Side-chain substitutions in a minibinder against a CHRD domain-containing protein

The surface this binder covers on its target, a CHRD domain-containing protein from Actinomadura, combines a helix bearing a tryptophan, several strands, and loops rich in polar and charged residues. The 89-residue minibinder meets it mainly with its first helix and first strand, the latter pairing with the target backbone.

Target sequence: MPLRFDGLYAEQGQTYTSFLRFFPTGEGMSASVEHDLPLEETVVSVASWLLPDHPHASRGPYSVEGNVLSFDATSKEGMVEYLGVIAPHGMELCLHSHSHINGHRAYGVYRYQRLSAS

Starting binder sequence: SAEEVRAEFEERLRDLIAFAIRNEAVDKLKLRQDAAPERAAILAGEVTLLVTVDGRVYEGRVRVEPAEDDPNHIDIAIRIRNLSGGALQ

Here is the predicted structure of the unmutated complex.
Amino acid sequence: MPLRFDGLYAEQGQTYTSFLRFFPTGEGMSASVEHDLPLEETVVSVASWLLPDHPHASRGPYSVEGNVLSFDATSKEGMVEYLGVIAPHGMELCLHSHSHINGHRAYGVYRYQRLSAS
Amino acid sequence: SAEEVRAEFEERLRDLIAFAIRNEAVDKLKLRQDAAPERAAILAGEVTLLVTVDGRVYEGRVRVEPAEDDPNHIDIAIRIRNLSGGALQ
Repeated sequence: MPLRFDGLYAEQGQTYTSFLRFFPTGEGMSASVEHDLPLEETVVSVASWLLPDHPHASRGPYSVEGNVLSFDATSKEGMVEYLGVIAPHGMELCLHSHSHINGHRAYGVYRYQRLSAS
Repeated sequence: SAEEVRAEFEERLRDLIAFAIRNEAVDKLKLRQDAAPERAAILAGEVTLLVTVDGRVYEGRVRVEPAEDDPNHIDIAIRIRNLSGGALQ
């Protein structure tokens, strides 16, 4: 089982980074934040509030079959579907996303960011 | 209606601000979210929200803008300040 739970998966854009976080419970979460800090500090910050008790975060079930990840993130705005592959050792996720909020489709590479690294 | 959309969104912003305060997470948040175009237009603008957490009053200054060069998203910037003169800036 290569999916990692001790960090976040990050796709960096020019001014915003999209994060995915997965829990052993079978639930995942999603948020995109402006990175006006180094990525390592942003990861720590996001990890402090992108938590299962968050009242309104985009969240939902994920499943892994072989190296294929399927993740449905739902918020009050609607759903974003992610489907793709987990790279060896869980270091990257190569995902297609389909937003049912606005119809947008994208491909992204989400790189593992370990939270507990010293 | 537009008024209902804004009111529901502001309720969610108050919950988020309260959650951030309780977790001592941040006094500034800059988020990007997927948005339908018509909802983005309704939500765009500035609002100041008051939130009470554990008997202390906080101010959340919120700005919502369409994401620059990205019609599928909105940017939400929140700055939190403790009006009671407490530790949170």

All structures and binding changes described here are computed predictions, not experimental observations. Each step mutates the template, meaning the best design so far, which is initially the starting binder.

1. Binder arginine 32, in the first strand, is changed to phenylalanine. The arginine rests against target Tyr16 and shares a backbone hydrogen bond with target Ser32. The predicted consequence for complex formation is a large loss, and the template stands. No reliable bound arrangement emerges. Phenylalanine has the same backbone groups, so the likely cause is a rigid ring replacing a flexible, charged chain.

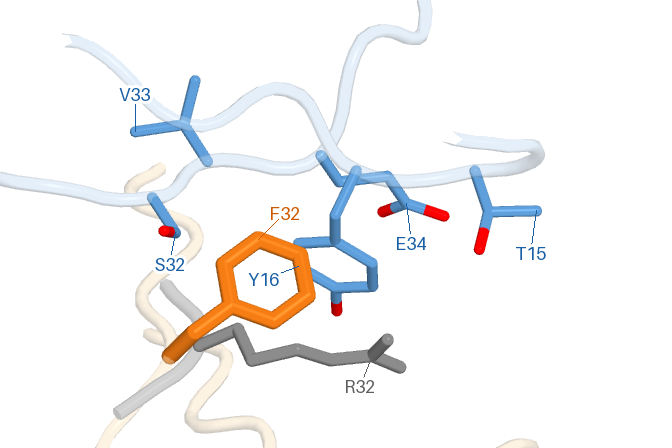
Arginine 32 to phenylalanine, overlaid on the template's pose, with the old side chain gray, the new one orange, and target residues including Tyr16, Ser32 and Glu34 blue. Dashes in these pictures mark polar contacts in a single prediction; only those that persist from model to model count as bonds in the text.

2. Two binder mutations come together: aspartate 15 to threonine and arginine 32 to tryptophan. Asp15, in the first helix, touches target Pro55 and hydrogen-bonds to target His56, while Arg32 meets target Tyr16 and Ser32. The variant is predicted to bind far more loosely and is dropped. Its placement is uncertain. A ring at position 32 may again fit poorly, but the two effects cannot be separated.

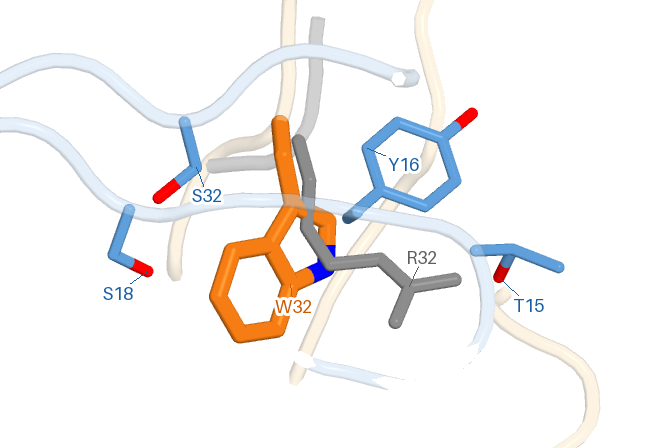
Arginine 32 to tryptophan, overlaid on the template's pose, near target Tyr16 and Ser32.

3. Binder asparagine 72 is changed to aspartate. This loop residue touches and hydrogen-bonds to target Asn102 and His104, the former through the backbone. A severe impairment is predicted, so Asn72 stays. The new contacts are unresolved, but with size nearly unchanged, the added charge or missing amide donor is probably responsible.

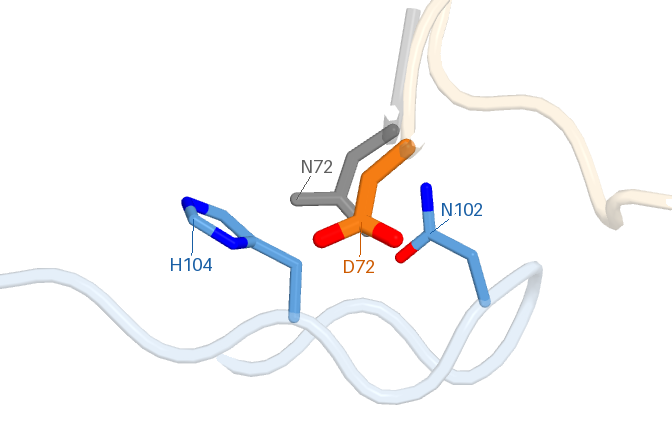
Asparagine 72 to aspartate beside target Asn102 and His104.

4. Binder leucine 29, which lies in the first strand against target Trp49, is changed to valine. The computed effect on binding is a loss, and leucine remains. No dependable complex is obtained; the shorter valine may fail to reach the indole ring.

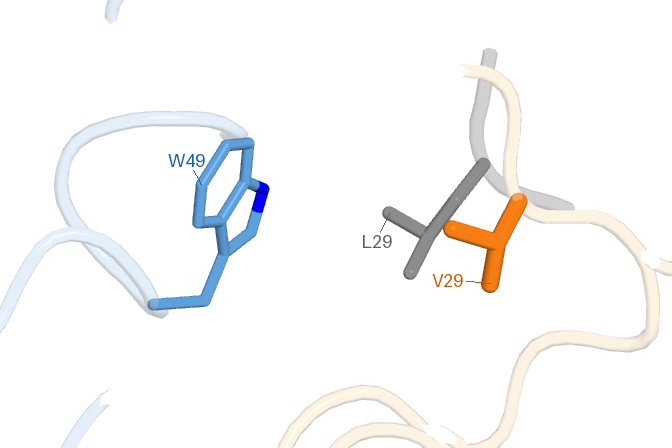
Leucine 29 to valine beside target Trp49.

5. Binder aspartate 34 is changed to glutamate. From the first strand, the aspartate hydrogen-bonds to target Ser99 and touches target Ile101. Binding is expected to be looser, and the template is unchanged. The bound geometry is uncertain, but an extra methylene could push the carboxylate past its partner.

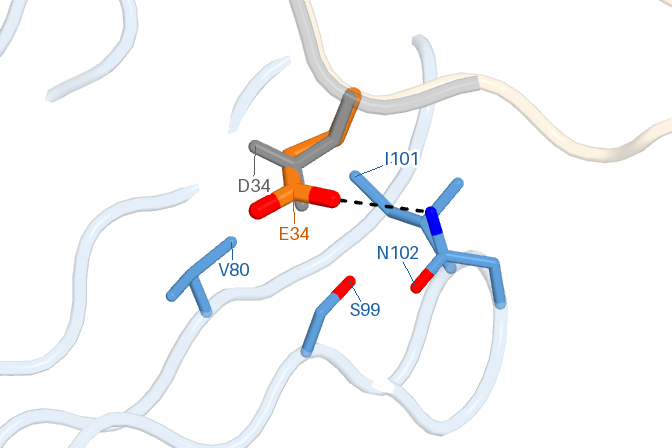
Aspartate 34 to glutamate near target Ser99, Ile101 and Asn102.

6. Binder alanine 36, a loop residue that only grazes target Ile101 and Asn102, is changed to leucine. The prediction is an impairment, so alanine stays. The variant cannot be placed reliably, and such faint original contacts do not explain the result.

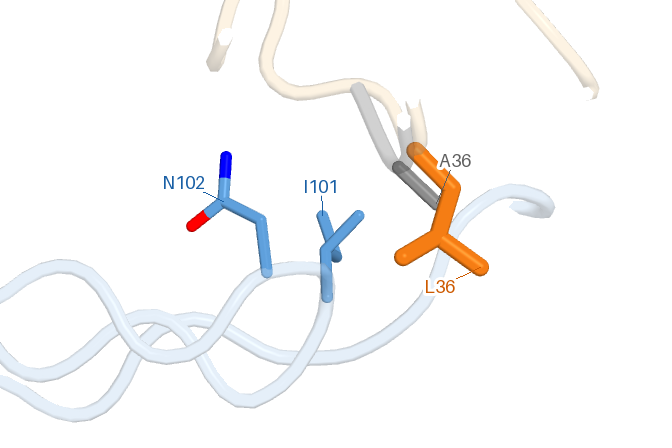
Alanine 36 to leucine beside target Ile101 and Asn102.

7. Binder phenylalanine 19 is changed to valine. Its ring projects from the first helix among target Trp49, Asp53, His54 and Pro55. The modelled consequence is a large loss of binding, and the mutation is discarded. No trustworthy complex results. Valine probably leaves much of this site empty, and its branching suits helices poorly.

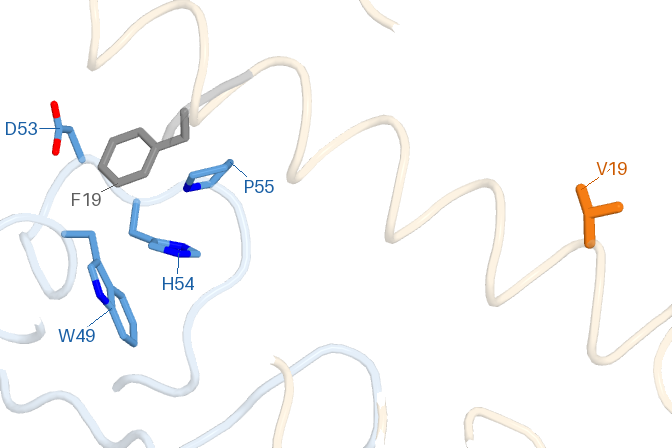
Phenylalanine 19 to valine, overlaid on the template's pose, among target Trp49, Asp53, His54 and Pro55.

8. Binder arginine 12 is changed to leucine. This first-helix arginine lies along target His56 and Lys76 and forms a salt bridge with target Glu77. The variant is predicted to bind more loosely and is set aside. Its contacts are uncertain, but leucine cannot form the ion pair, a plausible cause.

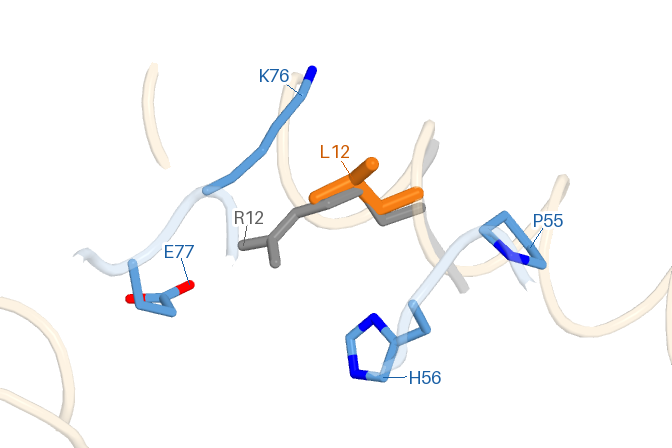
Arginine 12 to leucine near target His56, Lys76 and Glu77.

9. Binder phenylalanine 19, seated against target Trp49 and the target loop from Asp53 to Pro55, is changed to serine. A severe impairment is computed, and the template stands. There is no credible bound arrangement. Like valine, serine is presumably too small to replace the ring.

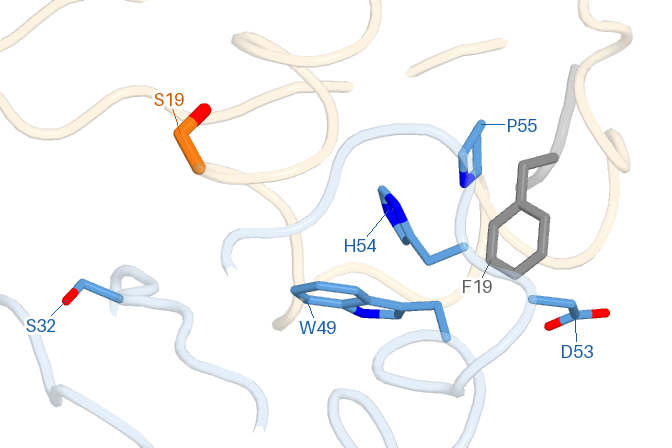
Phenylalanine 19 to serine, overlaid on the template's pose, among target Trp49, Asp53, His54 and Pro55.

10. Binder phenylalanine 19, with the same target neighbours, is changed to tyrosine. The predicted consequence for complex formation is a large gain, and this variant becomes the template. Tyr19 keeps the ring contacts and adds hydrogen bonds to target Asp53 and the backbone of target Trp49. Elsewhere, binder Arg39 settles against target Glu77. The site appears to favor an aromatic ring whose hydroxyl can satisfy nearby polar groups.

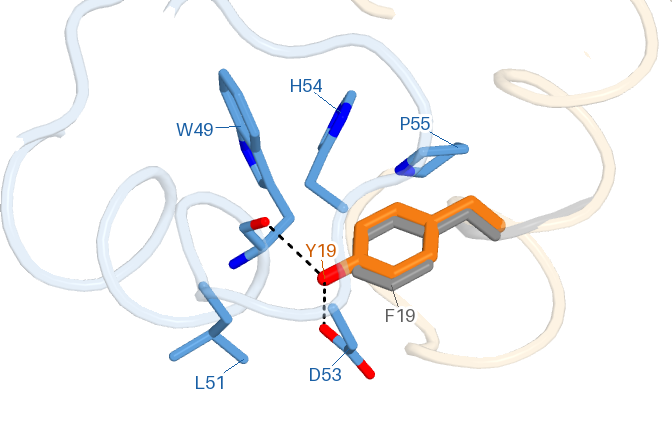
Phenylalanine 19 to tyrosine among target Trp49, Asp53, His54 and Pro55.

11. Binder leucine 16, in the first helix, is changed to phenylalanine. In the current template the leucine only brushes target His54. Binding is predicted to be tighter, and the mutation is carried forward. Phe16 lies against His54, while binder Val26 gains contact with target Trp49 and binder Leu29 with target Val33. The larger side chain probably fills space that leucine leaves open.

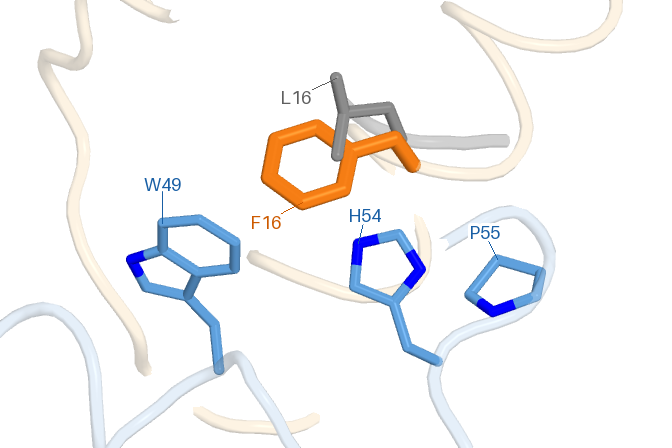
Leucine 16 to phenylalanine near target Trp49, His54 and Pro55.

12. This step combines binder arginine 12 to histidine with aspartate 34 to leucine. Arg12 pairs with target Glu77, and Asp34 now hydrogen-bonds to target Ser99 and Asn102. The prediction is a severe impairment, and neither mutation is kept. No reliable complex emerges. Losing polar partners at both sites could explain this, although each mutation's share is unknown.

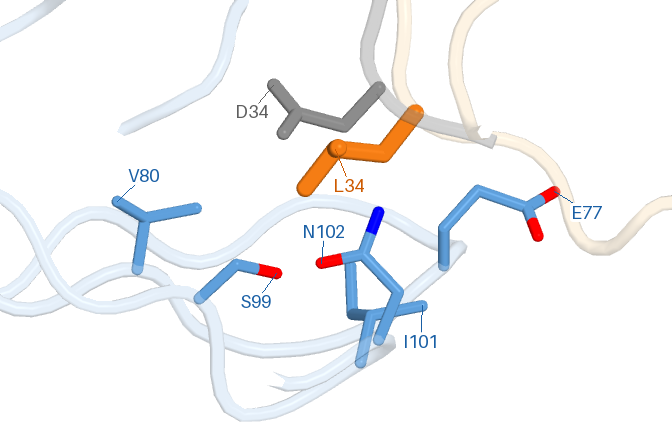
Aspartate 34 to leucine near target Ser99, Ile101 and Asn102.

13. Binder alanine 35, a loop residue with a backbone hydrogen bond to target Asn102, is changed to valine. The computed effect on binding is a gain, and Val35 joins the template. The bond persists. Binder Ala25 now meets target Ser48 and binder Pro37 meets target Asn102, while binder Arg39 loses its close packing against target Glu77. Valine adds no contact itself, so it may act by shaping the loop.

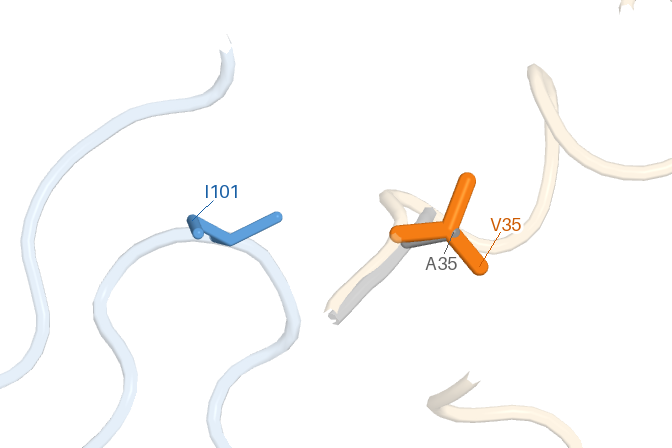
Alanine 35 to valine beside target Ile101.

14. Binder asparagine 23, a first-helix residue in marginal contact with target Ser48 and Asp53, is changed to lysine. The variant is expected to bind far more loosely, and the template stands. It has no dependable placement, and the slight contacts of asparagine leave so large an effect unexplained.

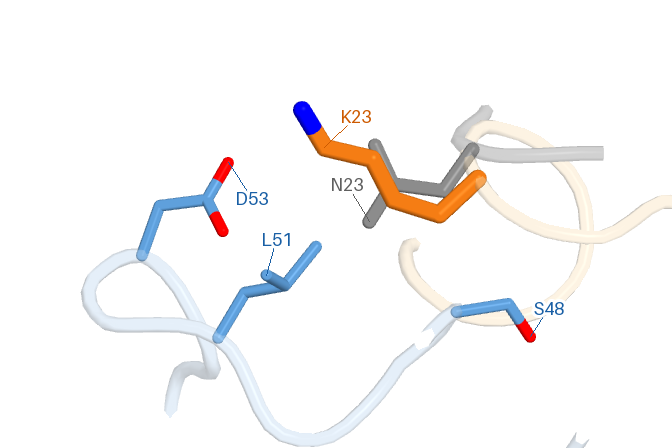
Asparagine 23 to lysine, overlaid on the template's pose, near target Ser48, Leu51 and Asp53.

15. Binder histidine 73, in the fourth strand and without a consistent target contact, is changed to phenylalanine. The prediction is essentially no change, so histidine stays. Phe73 reaches target His104, but this contact apparently adds little.

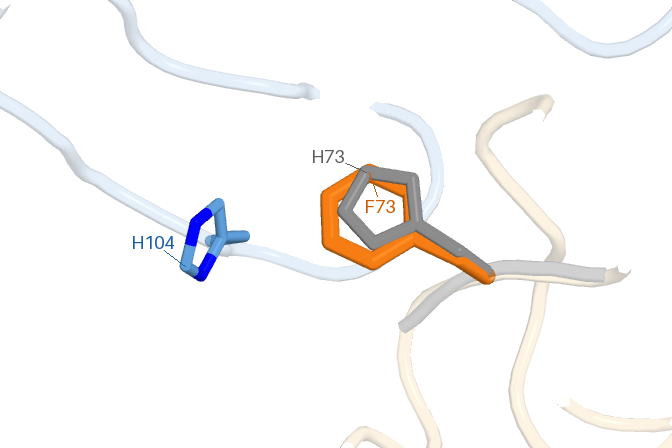
Histidine 73 to phenylalanine beside target His104.

16. Binder leucine 29, now touching target Val33 and Trp49, is changed to isoleucine. Modelled binding shows no appreciable difference, and leucine is retained. Ile29 keeps both contacts. Because isoleucine branches as valine does, the loss in step 4 more likely reflects size than branching.

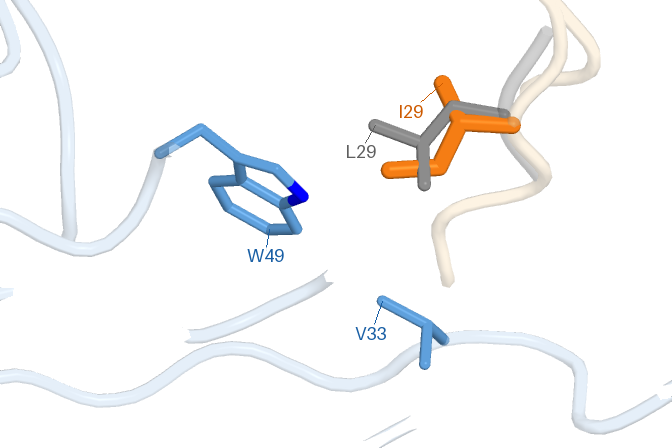
Leucine 29 to isoleucine beside target Val33 and Trp49.

17. Binder phenylalanine 16, which now rests on target Trp49 and His54, is changed to aspartate. Far looser binding is predicted, and Phe16 stays. The bound arrangement is unresolved. Aspartate probably gives up the ring packing and puts a charge where shedding water is costly.

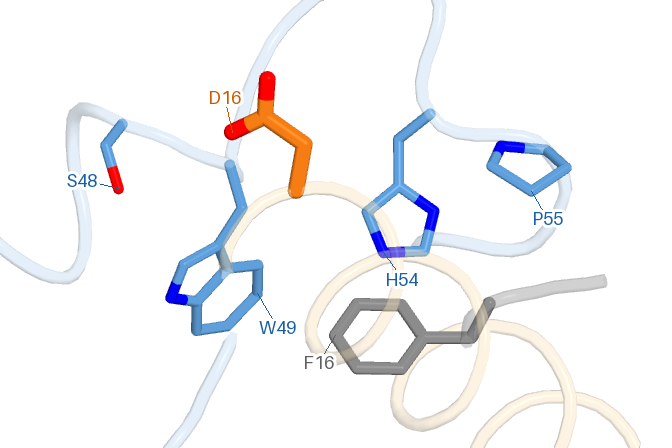
Phenylalanine 16 to aspartate, overlaid on the template's pose, near target Trp49 and His54.

18. Two mutations alter the binder's first helix: alanine 20 to leucine and asparagine 23 to lysine. Ala20 has no persistent target contact, and Asn23 only skims target Ser48 and Asp53. An improvement is predicted, and both are kept. Leu20 lies against target Trp49, Lys23 forms a salt bridge with target Asp53, and binder Asp75 gains a hydrogen bond to target Tyr16. Since lysine alone fares badly in step 14, leucine may seat the helix so that the ion pair can form. Leucine is not tested without lysine.

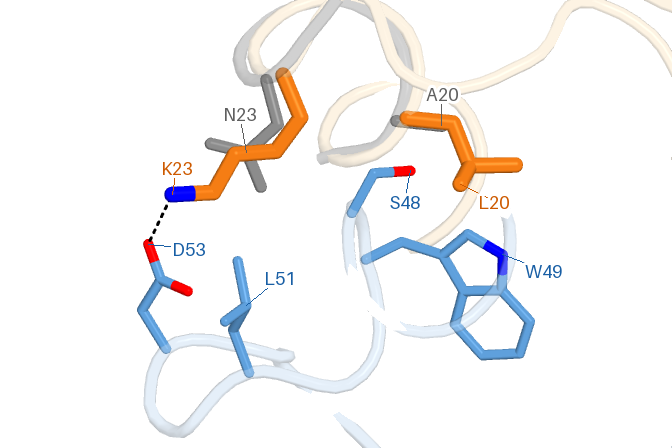
Alanine 20 to leucine and asparagine 23 to lysine near target Ser48, Trp49 and Asp53.

The best design overall is the product of step 18, which carries Phe16, Tyr19, Leu20, Lys23 and Val35 and is predicted to bind far better than the starting binder.

Final binder sequence: SAEEVRAEFEERLRDFIAYLIRKEAVDKLKLRQDVAPERAAILAGEVTLLVTVDGRVYEGRVRVEPAEDDPNHIDIAIRIRNLSGGALQ

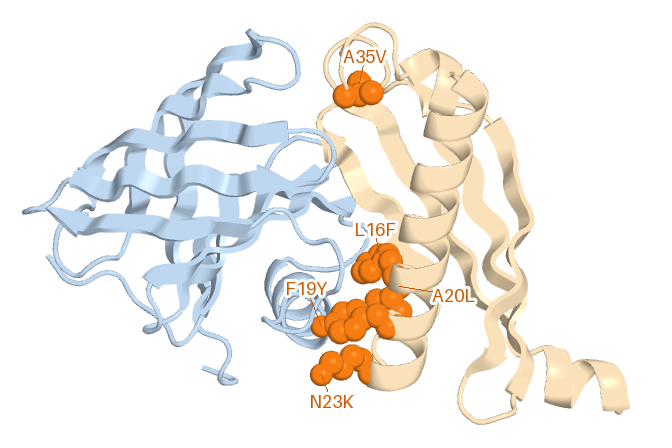
The whole final complex, with the target pale blue, the binder pale orange, and side chains that differ from the start as orange spheres.

The predictions favor a binder that covers target Trp49 and the neighbouring loop with large side chains. On the binder, this means tyrosine at 19 for both packing and hydrogen bonding, phenylalanine at 16, and leucine or isoleucine at 29. Lysine at 23 is favored only alongside leucine at 20, and valine is preferred to alanine at 35.

Around this patch, the predictions favor preserving the strand pairing and the polar partners: binder Arg12 with target Glu77, binder Arg32 with target Tyr16, binder Asp34 with target Ser99 and Asn102, and binder Asn72 with target Asn102 and His104. The binder substitutions they disfavor are small residues at 19, valine at 29, aromatic rings at 32, leucine at 12 or 36, glutamate at 34, and aspartate at 16 or 72.